The surface this nanobody covered on the UPF0235 protein BJI67_14490, from Acidihalobacter, had two parts: a pair of strands and their connecting loop near the N-terminus, and a long loop running out to the C-terminus. All structures and binding effects described here were computed, and none was measured.

Target sequence: MDDATPDSSPCRRRGNDLLLAVRVQPRASRAKLGEVTNGRLRIYLSAPPTDGQANAQLIELVAKAFGTAKTRVQLLRGGQSRDKDLLIGAPTRLPSSLSDTAE

Starting nanobody: QVQLQESGGGLVQPGGSLRLSCAASGRTSSGYAMGWFRQAPGKGREFVASIFWSLGLTDYTDSVKGRFTISRDNAKNTMYLQMNNLKPEDTATYYCARNGGGENVRDEENYAHWGQGTQVTVSS

Predicted complex (target, then binder):
Amino acid sequence: MDDATPDSSPCRRRGNDLLLAVRVQPRASRAKLGEVTNGRLRIYLSAPPTDGQANAQLIELVAKAFGTAKTRVQLLRGGQSRDKDLLIGAPTRLPSSLSDTAE
Amino acid sequence: QVQLQESGGGLVQPGGSLRLSCAASGRTSSGYAMGWFRQAPGKGREFVASIFWSLGLTDYTDSVKGRFTISRDNAKNTMYLQMNNLKPEDTATYYCARNGGGENVRDEENYAHWGQGTQVTVSS
Repeated sequence: MDDATPDSSPCRRRGNDLLLAVRVQPRASRAKLGEVTNGRLRIYLSAPPTDGQANAQLIELVAKAFGTAKTRVQLLRGGQSRDKDLLIGAPTRLPSSLSDTAE
Repeated sequence: QVQLQESGGGLVQPGGSLRLSCAASGRTSSGYAMGWFRQAPGKGREFVASIFWSLGLTDYTDSVKGRFTISRDNAKNTMYLQMNNLKPEDTATYYCARNGGGENVRDEENYAHWGQGTQVTVSS
């Protein structure tokens, strides 16, 4: 770790579910997870920023990244905002951008 | 190097309890996961439970839900498996293992570091 670390974690546990704070960037060339900045995981989406399309792509990308079903990913807040809060149930993996893998 | 040592196995009657410990030494990182696997005689190794170290999120195979509780003590760099209401089918060698992060915690192929195992026998 040779650069600044994020000030706060974008995720925390709620029971055995994961609360995840994200900031979406629409109209990217491809969908992917980005870096944590200001306590939110940046997520790039290629879908248009119209209601439903970007949110559907977000849910699919997050479900894949955390190893869970799309039905276990809920958009709690920010349906029409770039800053969104998600609830992720039964994750079986944690993306490396959310963990420190020092040796 | 990461080294893992299990302890706490033994012989117990059905309905009894045991607590397994897995002490880790060497360098560790936040965000990794640790898990318990078990292998009965003549069977492959199967997933029992996992915990994501920094967040404390847990995952269990169905047959142990409600009976087993995985936990960790970060200060002691130790993972535990509390096994209650033990049944004969829980008889196995139990292994602790460390996943490097970012990979599915249920798949034994994603664990690079393993302990030597501790025997749990549930018999009348």

Residues are numbered sequentially along each chain, without an antibody numbering scheme. At the start, the binder's CDR2 lay across both parts of the site, CDR3 met the target's Thr92, and CDR1 reached its Asp100. Each design was built on the best one so far, the working design, and compared with it.

## Design 1: L57E and G102T

The binder's Leu57, in CDR2, packed against the target's Arg13, Asn16, Asp17 and Leu18, while Gly102 in CDR3 grazed Arg93, Leu94 and Ser96. Introduced together, L57E and G102T were a large predicted setback for binding.

No reliable complex emerged. A carboxylate may sit poorly beside the target's Leu18 and Asp17, or threonine may restrict CDR3, but the two effects could not be separated.

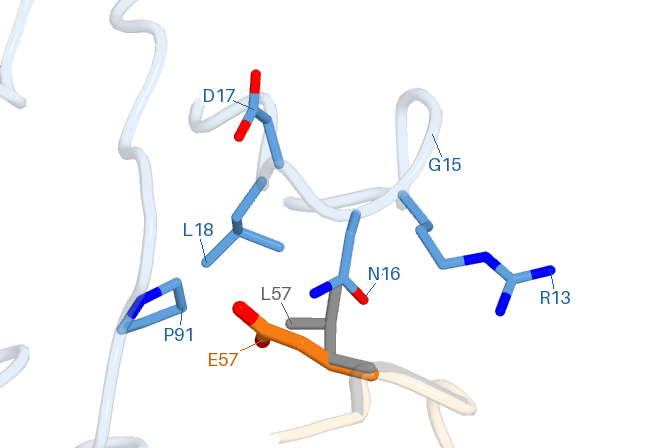
L57E overlaid on the earlier pose near the target's Arg13, Asp17 and Leu18, with the old side chain gray, the new one orange and target residues blue. Throughout, dashed lines are the polar contacts of just the one model drawn; the discussion ignores those that don't recur across predictions.

## Design 2: L55F and G56N

In CDR2, Leu55 rested on the target's Leu94, and Gly56 brushed its Arg13. With L55F and G56N, predicted affinity decreased relative to the working design.

Phe55 kept Leu94 and reached the target's Cys11 and Leu18, while the Asn56 backbone hydrogen-bonded to Arg13. These added contacts did not explain the decline, and both substitutions were dropped.

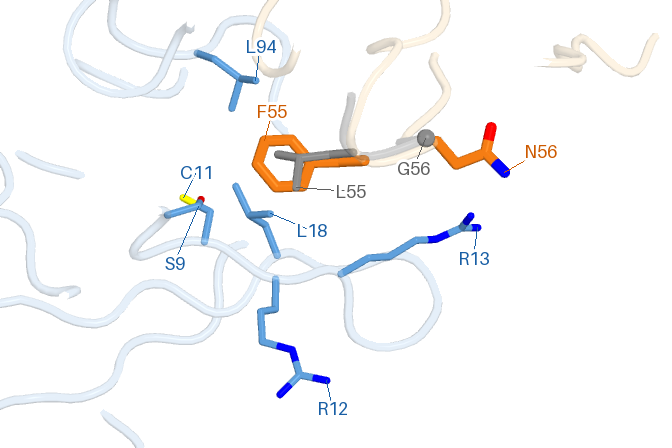
L55F and G56N with the target's Cys11, Arg13, Leu18 and Leu94.

## Design 3: F52L and L57I

The binder's Phe52, in CDR2, lay against the target's Thr92, Arg93 and Leu94, and Leu57 covered the patch around Leu18. Once F52L and L57I were made, the modelled interaction was severely undermined.

The binder had no dependable placement. Leucine may lack the broad, flat face needed to span three target residues, although this pair alone could not assign the blame.

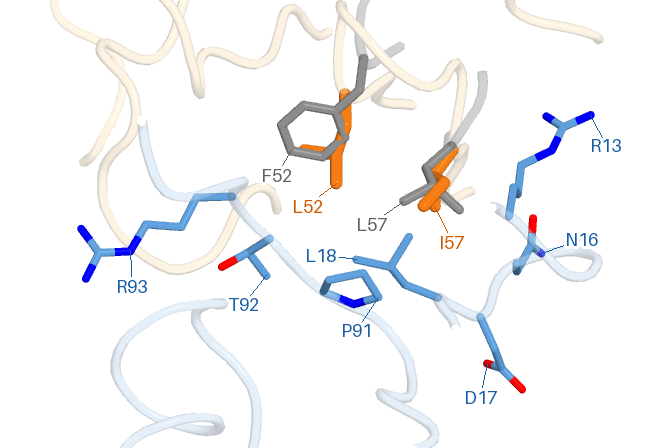
F52L and L57I with the target's Arg13, Leu18, Pro91, Thr92 and Arg93.

## Design 4: S29N and L57K

Ser29 in CDR1 made only glancing contact with the target's Asp100 and Ala102, whereas Leu57 sat against Arg13, Asn16, Asp17 and Leu18. Predicted affinity after S29N and L57K was sharply reduced.

The model found no convincing pose. Lysine would bring a positive charge close to the target's Arg13, a plausible cost, but Asn29 may also have contributed.

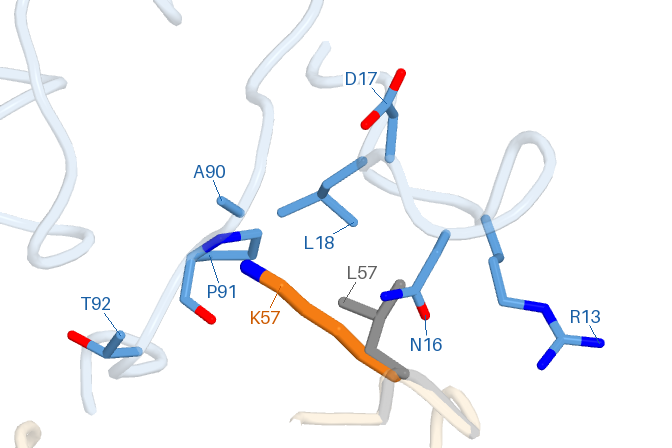
L57K overlaid on the earlier pose near the target's Arg13, Asp17 and Leu18.

## Design 5: S30V and L57I

Ser30 in CDR1 shared a backbone-to-backbone hydrogen bond with the target's Asp100, and Leu57 still occupied the patch around Leu18. S30V with L57I was predicted to make a tighter binder, and this became the working design.

Ile57 kept the target's Arg13, Asn16 and Leu18 and exchanged Asp17 for Pro91, perhaps a better partner for a hydrocarbon side chain. Val30 lost the hydrogen bond and only skimmed Thr101, while the binder's Tyr32 gained packing against Ser99. Neither substitution could claim sole credit, but isoleucine's acceptance here cast suspicion on F52L in design 3.

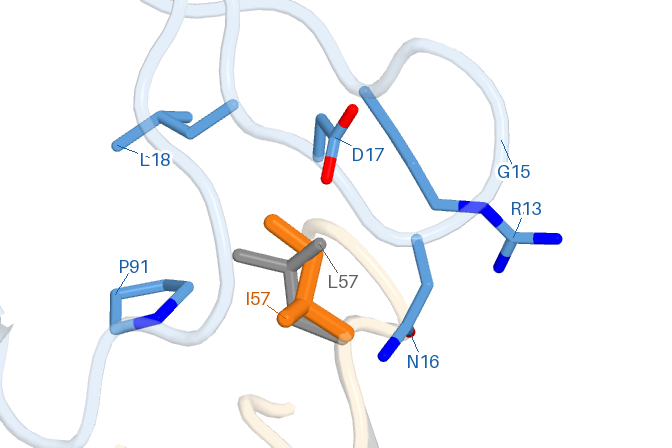
L57I with the target's Arg13, Asn16, Leu18 and Pro91.

## Design 6: I57W

The binder's Ile57 now touched the target's Arg13, Asn16, Leu18 and Pro91. Introduced into this binder, I57W was a major setback for predicted binding.

No trustworthy complex was obtained. Tryptophan is hydrophobic too, so the likely problem was fitting its large, rigid rings into a space suited to leucine or isoleucine.

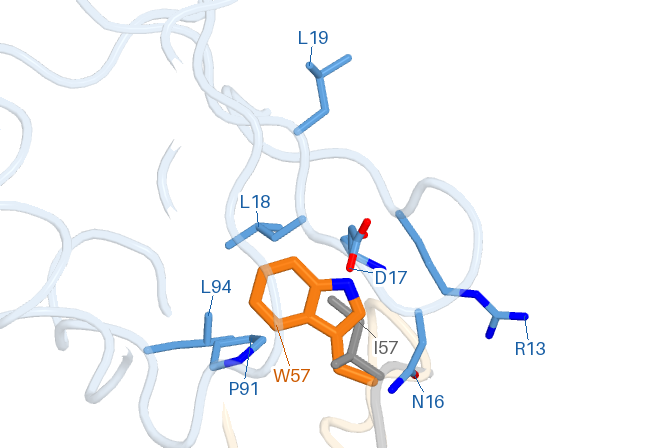
I57W overlaid on the earlier pose near the target's Arg13, Leu18 and Pro91.

## Design 7: S29F and G102R

The binder's Ser29 grazed the target's Glu103, and Gly102 lightly touched Arg93 and Leu94. For the variant carrying S29F and G102R, computed affinity fell far below that of the working design.

Its position on the target was uncertain. Both substitutions added bulk, and arginine could also be repelled by the target's Arg93, so either might have been responsible.

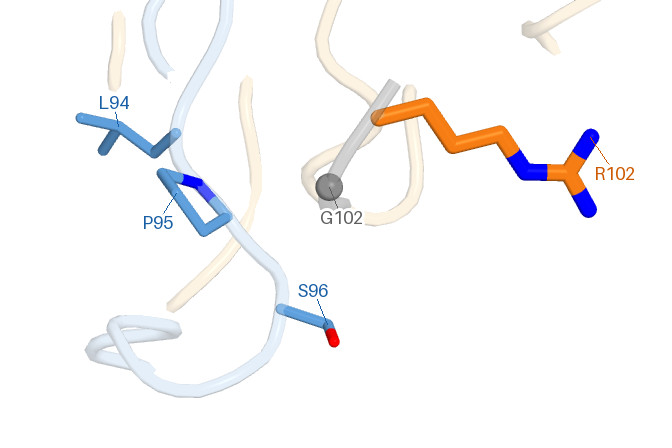
G102R overlaid on the earlier pose near the target's Leu94, Pro95 and Ser96.

## Design 8: E103D

The binder's Glu103, in CDR3, had only faint contact with the target's Thr92 and Arg93. Once E103D was made, the predicted interaction was badly weakened.

No reliable pose remained, a result those faint contacts did not explain. Aspartate holds the same charge closer to the backbone, which may have altered the loop's shape.

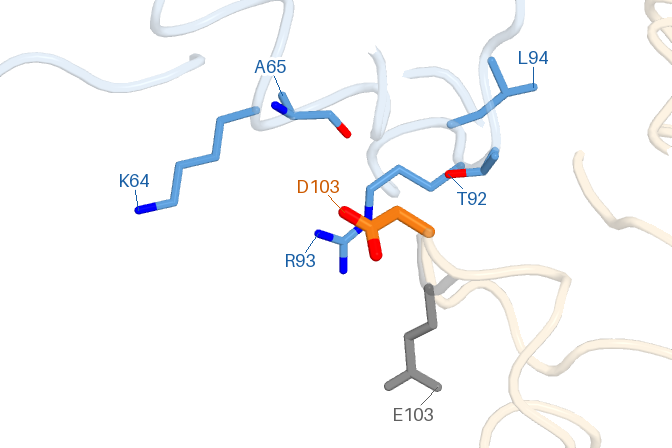
E103D overlaid on the earlier pose near the target's Thr92, Arg93 and Leu94.

## Design 9: V105G

Val105 in CDR3 packed against the target's Thr92 and formed a backbone-to-backbone hydrogen bond with it. Expected affinity after V105G was greatly reduced.

The binder could not be placed with confidence. Glycine can make the same backbone bond, but it offers no side chain for packing and loosens the chain, so valine probably helped hold that bond in position.

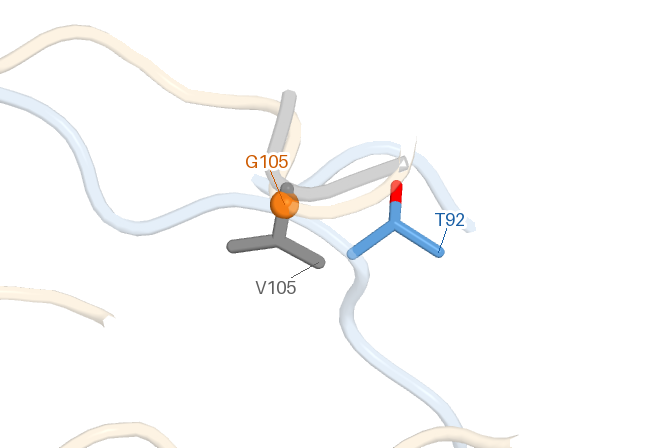
V105G overlaid on the earlier pose beside the target's Thr92.

## Design 10: F52P and I57F

In CDR2, Phe52 covered the target's Thr92, Arg93 and Leu94, and Ile57 contacted Arg13, Asn16, Leu18 and Pro91. F52P with I57F was predicted to make a much looser binder.

The model settled on no clear complex. Proline removes both an aromatic ring and a backbone hydrogen-bond donor, while Phe57 may crowd its site as tryptophan seemed to. Either could account for the loss.

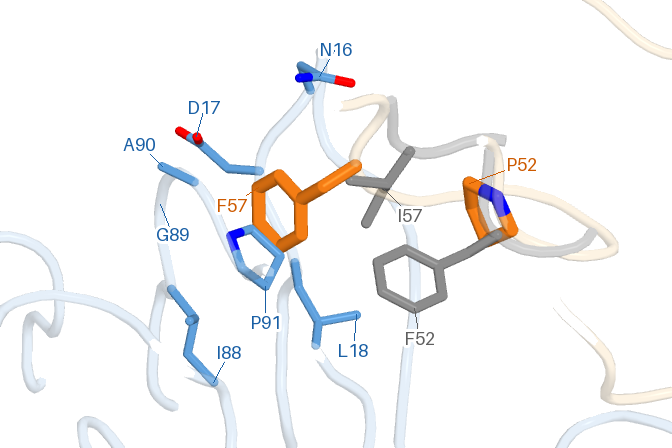
F52P and I57F overlaid on the earlier pose near the target's Asn16, Leu18 and Pro91.

## Design 11: N104D

The binder's Asn104, in CDR3, hydrogen-bonded to the target's Thr92. Introduced on its own, N104D was a severe setback for modelled binding.

No credible pose was found. Aspartate is nearly the same shape as asparagine, but it is charged and its side chain cannot donate a hydrogen bond. The contact with Thr92 may need a neutral donor.

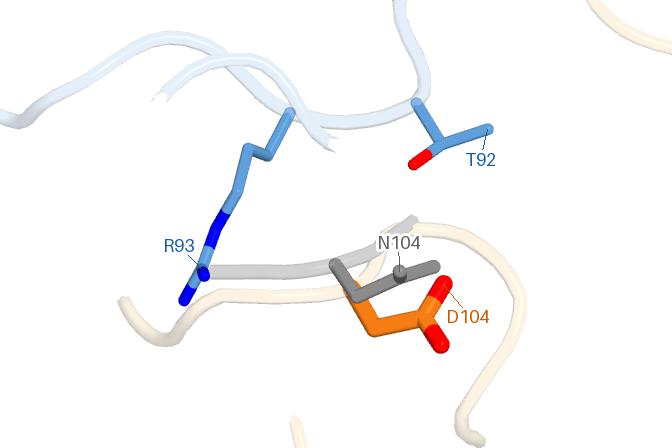
N104D overlaid on the earlier pose near the target's Thr92 and Arg93.

## Design 12: F52I

This design returned to the binder's Phe52 and its packing on the target's Thr92, Arg93 and Leu94. With F52I, predicted affinity dropped steeply from that of the working design.

The placement was again unreliable, this time with no second substitution involved. Together with the leucine and proline variants, this suggested that the site needs the ring's size and flatness as well as its hydrophobicity.

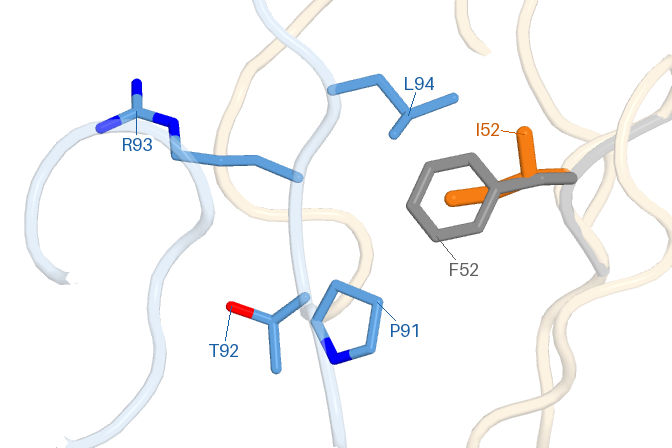
F52I overlaid on the earlier pose near the target's Pro91, Thr92, Arg93 and Leu94.

## Design 13: G102Y

The binder's Gly102 lay in light contact with the target's Arg93 and Leu94. Once G102Y was made, the computed interaction was heavily undermined.

No dependable complex resulted. Threonine, arginine and now tyrosine had all appeared here in much weaker predicted binders, with only tyrosine tested alone. CDR3 probably needs glycine's small size or backbone freedom at this point.

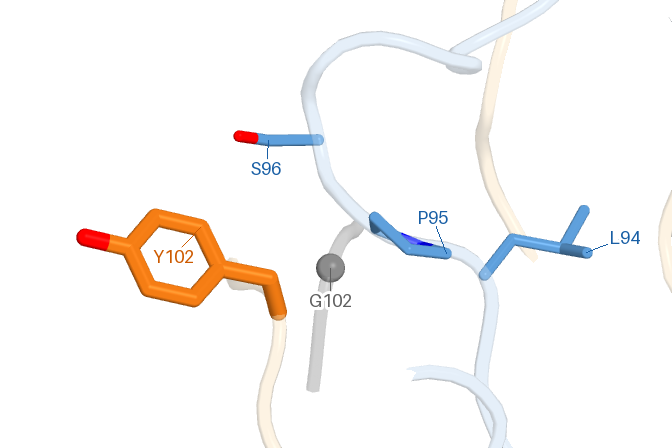
G102Y overlaid on the earlier pose near the target's Leu94, Pro95 and Ser96.

## Design 14: N104E

Here the binder's Asn104, hydrogen-bonded to the target's Thr92, was replaced with glutamate. Predicted affinity after N104E was far lower.

The pose could not be established. A longer acid fared as poorly as aspartate, consistent with a need for the neutral amide at this position.

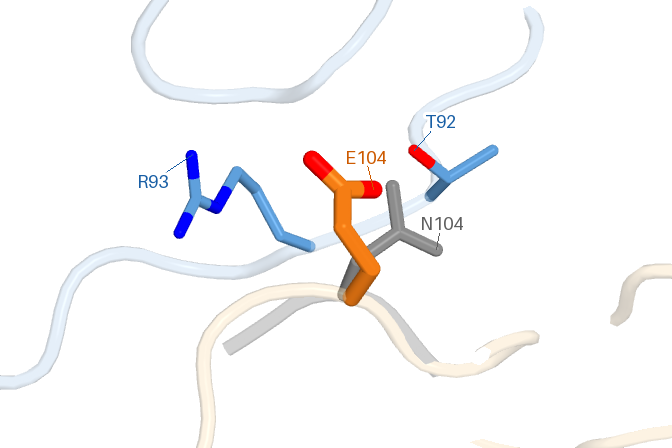
N104E overlaid on the earlier pose near the target's Thr92 and Arg93.

## Design 15: E103K and A112D

In CDR3, Glu103 brushed the target's Thr92 and Arg93, while Ala112 had no lasting contact with the target. E103K with A112D was predicted to give a tighter binder, which became the working design.

Lys103 touched the same residues just as lightly, and Asp112 made no stable contact. The gains appeared elsewhere: the binder's Tyr32 packed on the target's Leu94 and hydrogen-bonded to its backbone, and Phe52 reached Pro91. The pair may have reshaped CDR3 and let the binder settle differently, though neither substitution was tested alone.

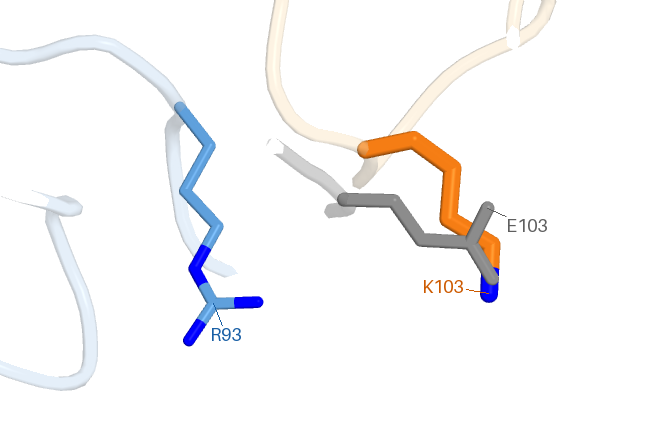
E103K beside the target's Arg93.

## Design 16: R98M

The binder's Arg98, at the base of CDR3, just reached the target's Ala102. Introduced into this binder, R98M was a roughly neutral change for predicted binding, and it was not kept.

Met98 had no consistent target contact. The binder's Gly102 gained a backbone hydrogen bond to the target's Arg93, and the binder's Arg72 no longer sat near the like-charged Arg13, but Tyr32 lost its packing on Ser99. These shifts may have cancelled out.

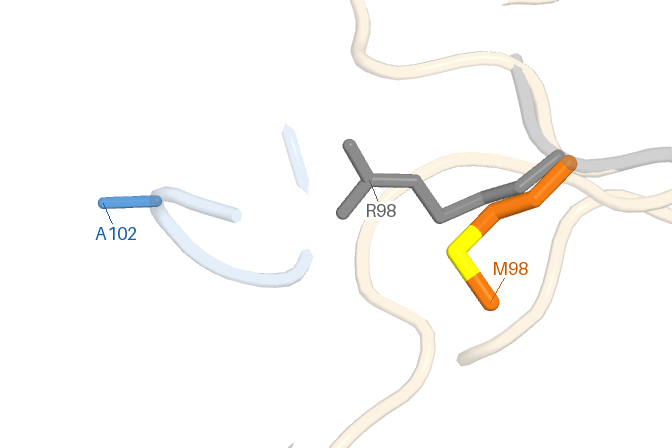
R98M beside the target's Ala102.

## Design 17: G31N and T58G

Gly31 in CDR1 skimmed the target's Asp100 and Ala102, and Thr58 in CDR2 hydrogen-bonded to Asn16 through both backbone and side chain. With G31N and T58G, modelled affinity decreased relative to the working design.

Gly58 retained only the backbone bond, and Asn31 made no persistent contact. Losing the threonine hydroxyl was a plausible cause, though a cost from G31N could not be excluded.

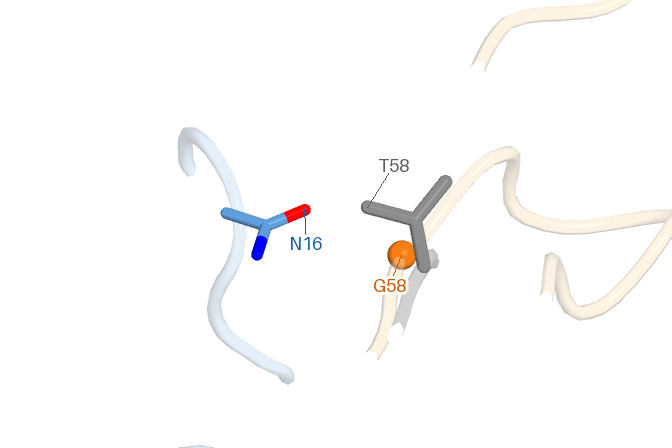
T58G beside the target's Asn16.

## Design 18: N99P

The binder's Asn99, early in CDR3, had no regular contact with the target. Once N99P was made, the predicted interaction was strengthened, and the substitution was kept.

Pro99 did not engage the target either, but the binder's Asn104 and Arg106 now packed on the target's Thr92. As in design 16, Gly102 gained a backbone hydrogen bond to Arg93, and Arg72 was no longer close to the target's Arg13. Proline restricts the backbone, so it probably steadied CDR3 in a shape that fitted around Thr92.

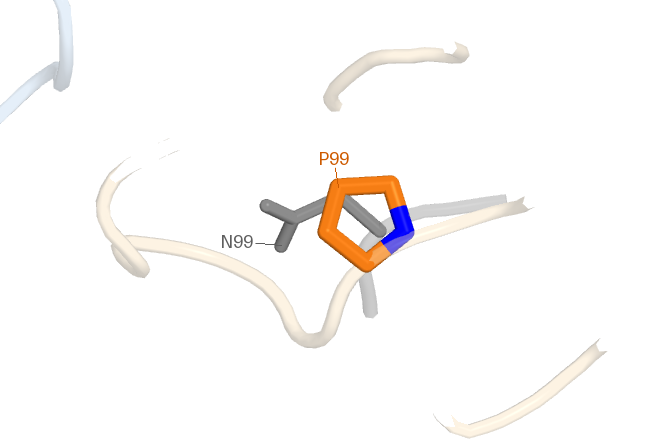
N99P, with no target residue close enough to be drawn.

## What the target wants

Design 18 was the best overall, carrying S30V, L57I, N99P, E103K and A112D. It was predicted to bind far better than the starting nanobody, with a confidently modelled interface.

Final nanobody: QVQLQESGGGLVQPGGSLRLSCAASGRTSVGYAMGWFRQAPGKGREFVASIFWSLGITDYTDSVKGRFTISRDNAKNTMYLQMNNLKPEDTATYYCARPGGGKNVRDEENYDHWGQGTQVTVSS

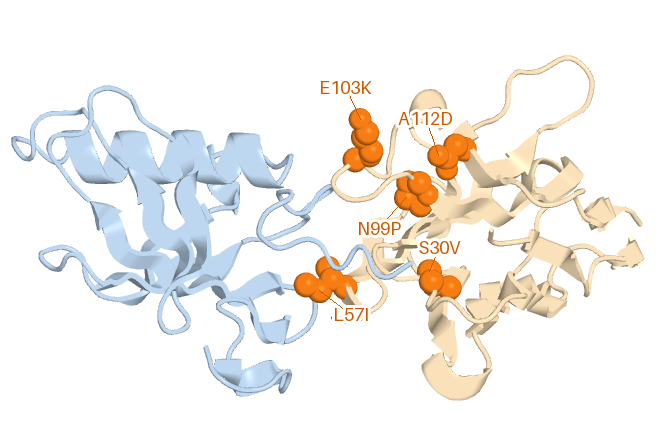
The final complex, with the target pale blue, the binder pale orange and side chains that differ from the start as orange spheres.

The predictions favor a binder that grips the target from Pro91 to Leu94. That meant an aromatic Phe52 across this stretch, a neutral Asn104 hydrogen-bonding to Thr92, and Val105 providing packing and a backbone bond, with Arg106 alongside. Gly102 bonded through its backbone to Arg93 and Ser99, while Tyr32 linked Leu94 with Ser99 and Asp100.

On the target's strands and connecting loop, the predictions favor medium-sized aliphatic side chains, Leu55 and Ile57, against Leu18, with Thr58 hydrogen-bonding to Asn16. They also favor Pro99 in CDR3, which seemed to help by shaping the loop.

The predictions disfavor losing the ring at binder position 52, adding bulk at 57 or 102, placing acids at 104, and using aspartate at 103 or glycine at 105. Charge at 57 also looked unfavorable, although it was only tried alongside other substitutions.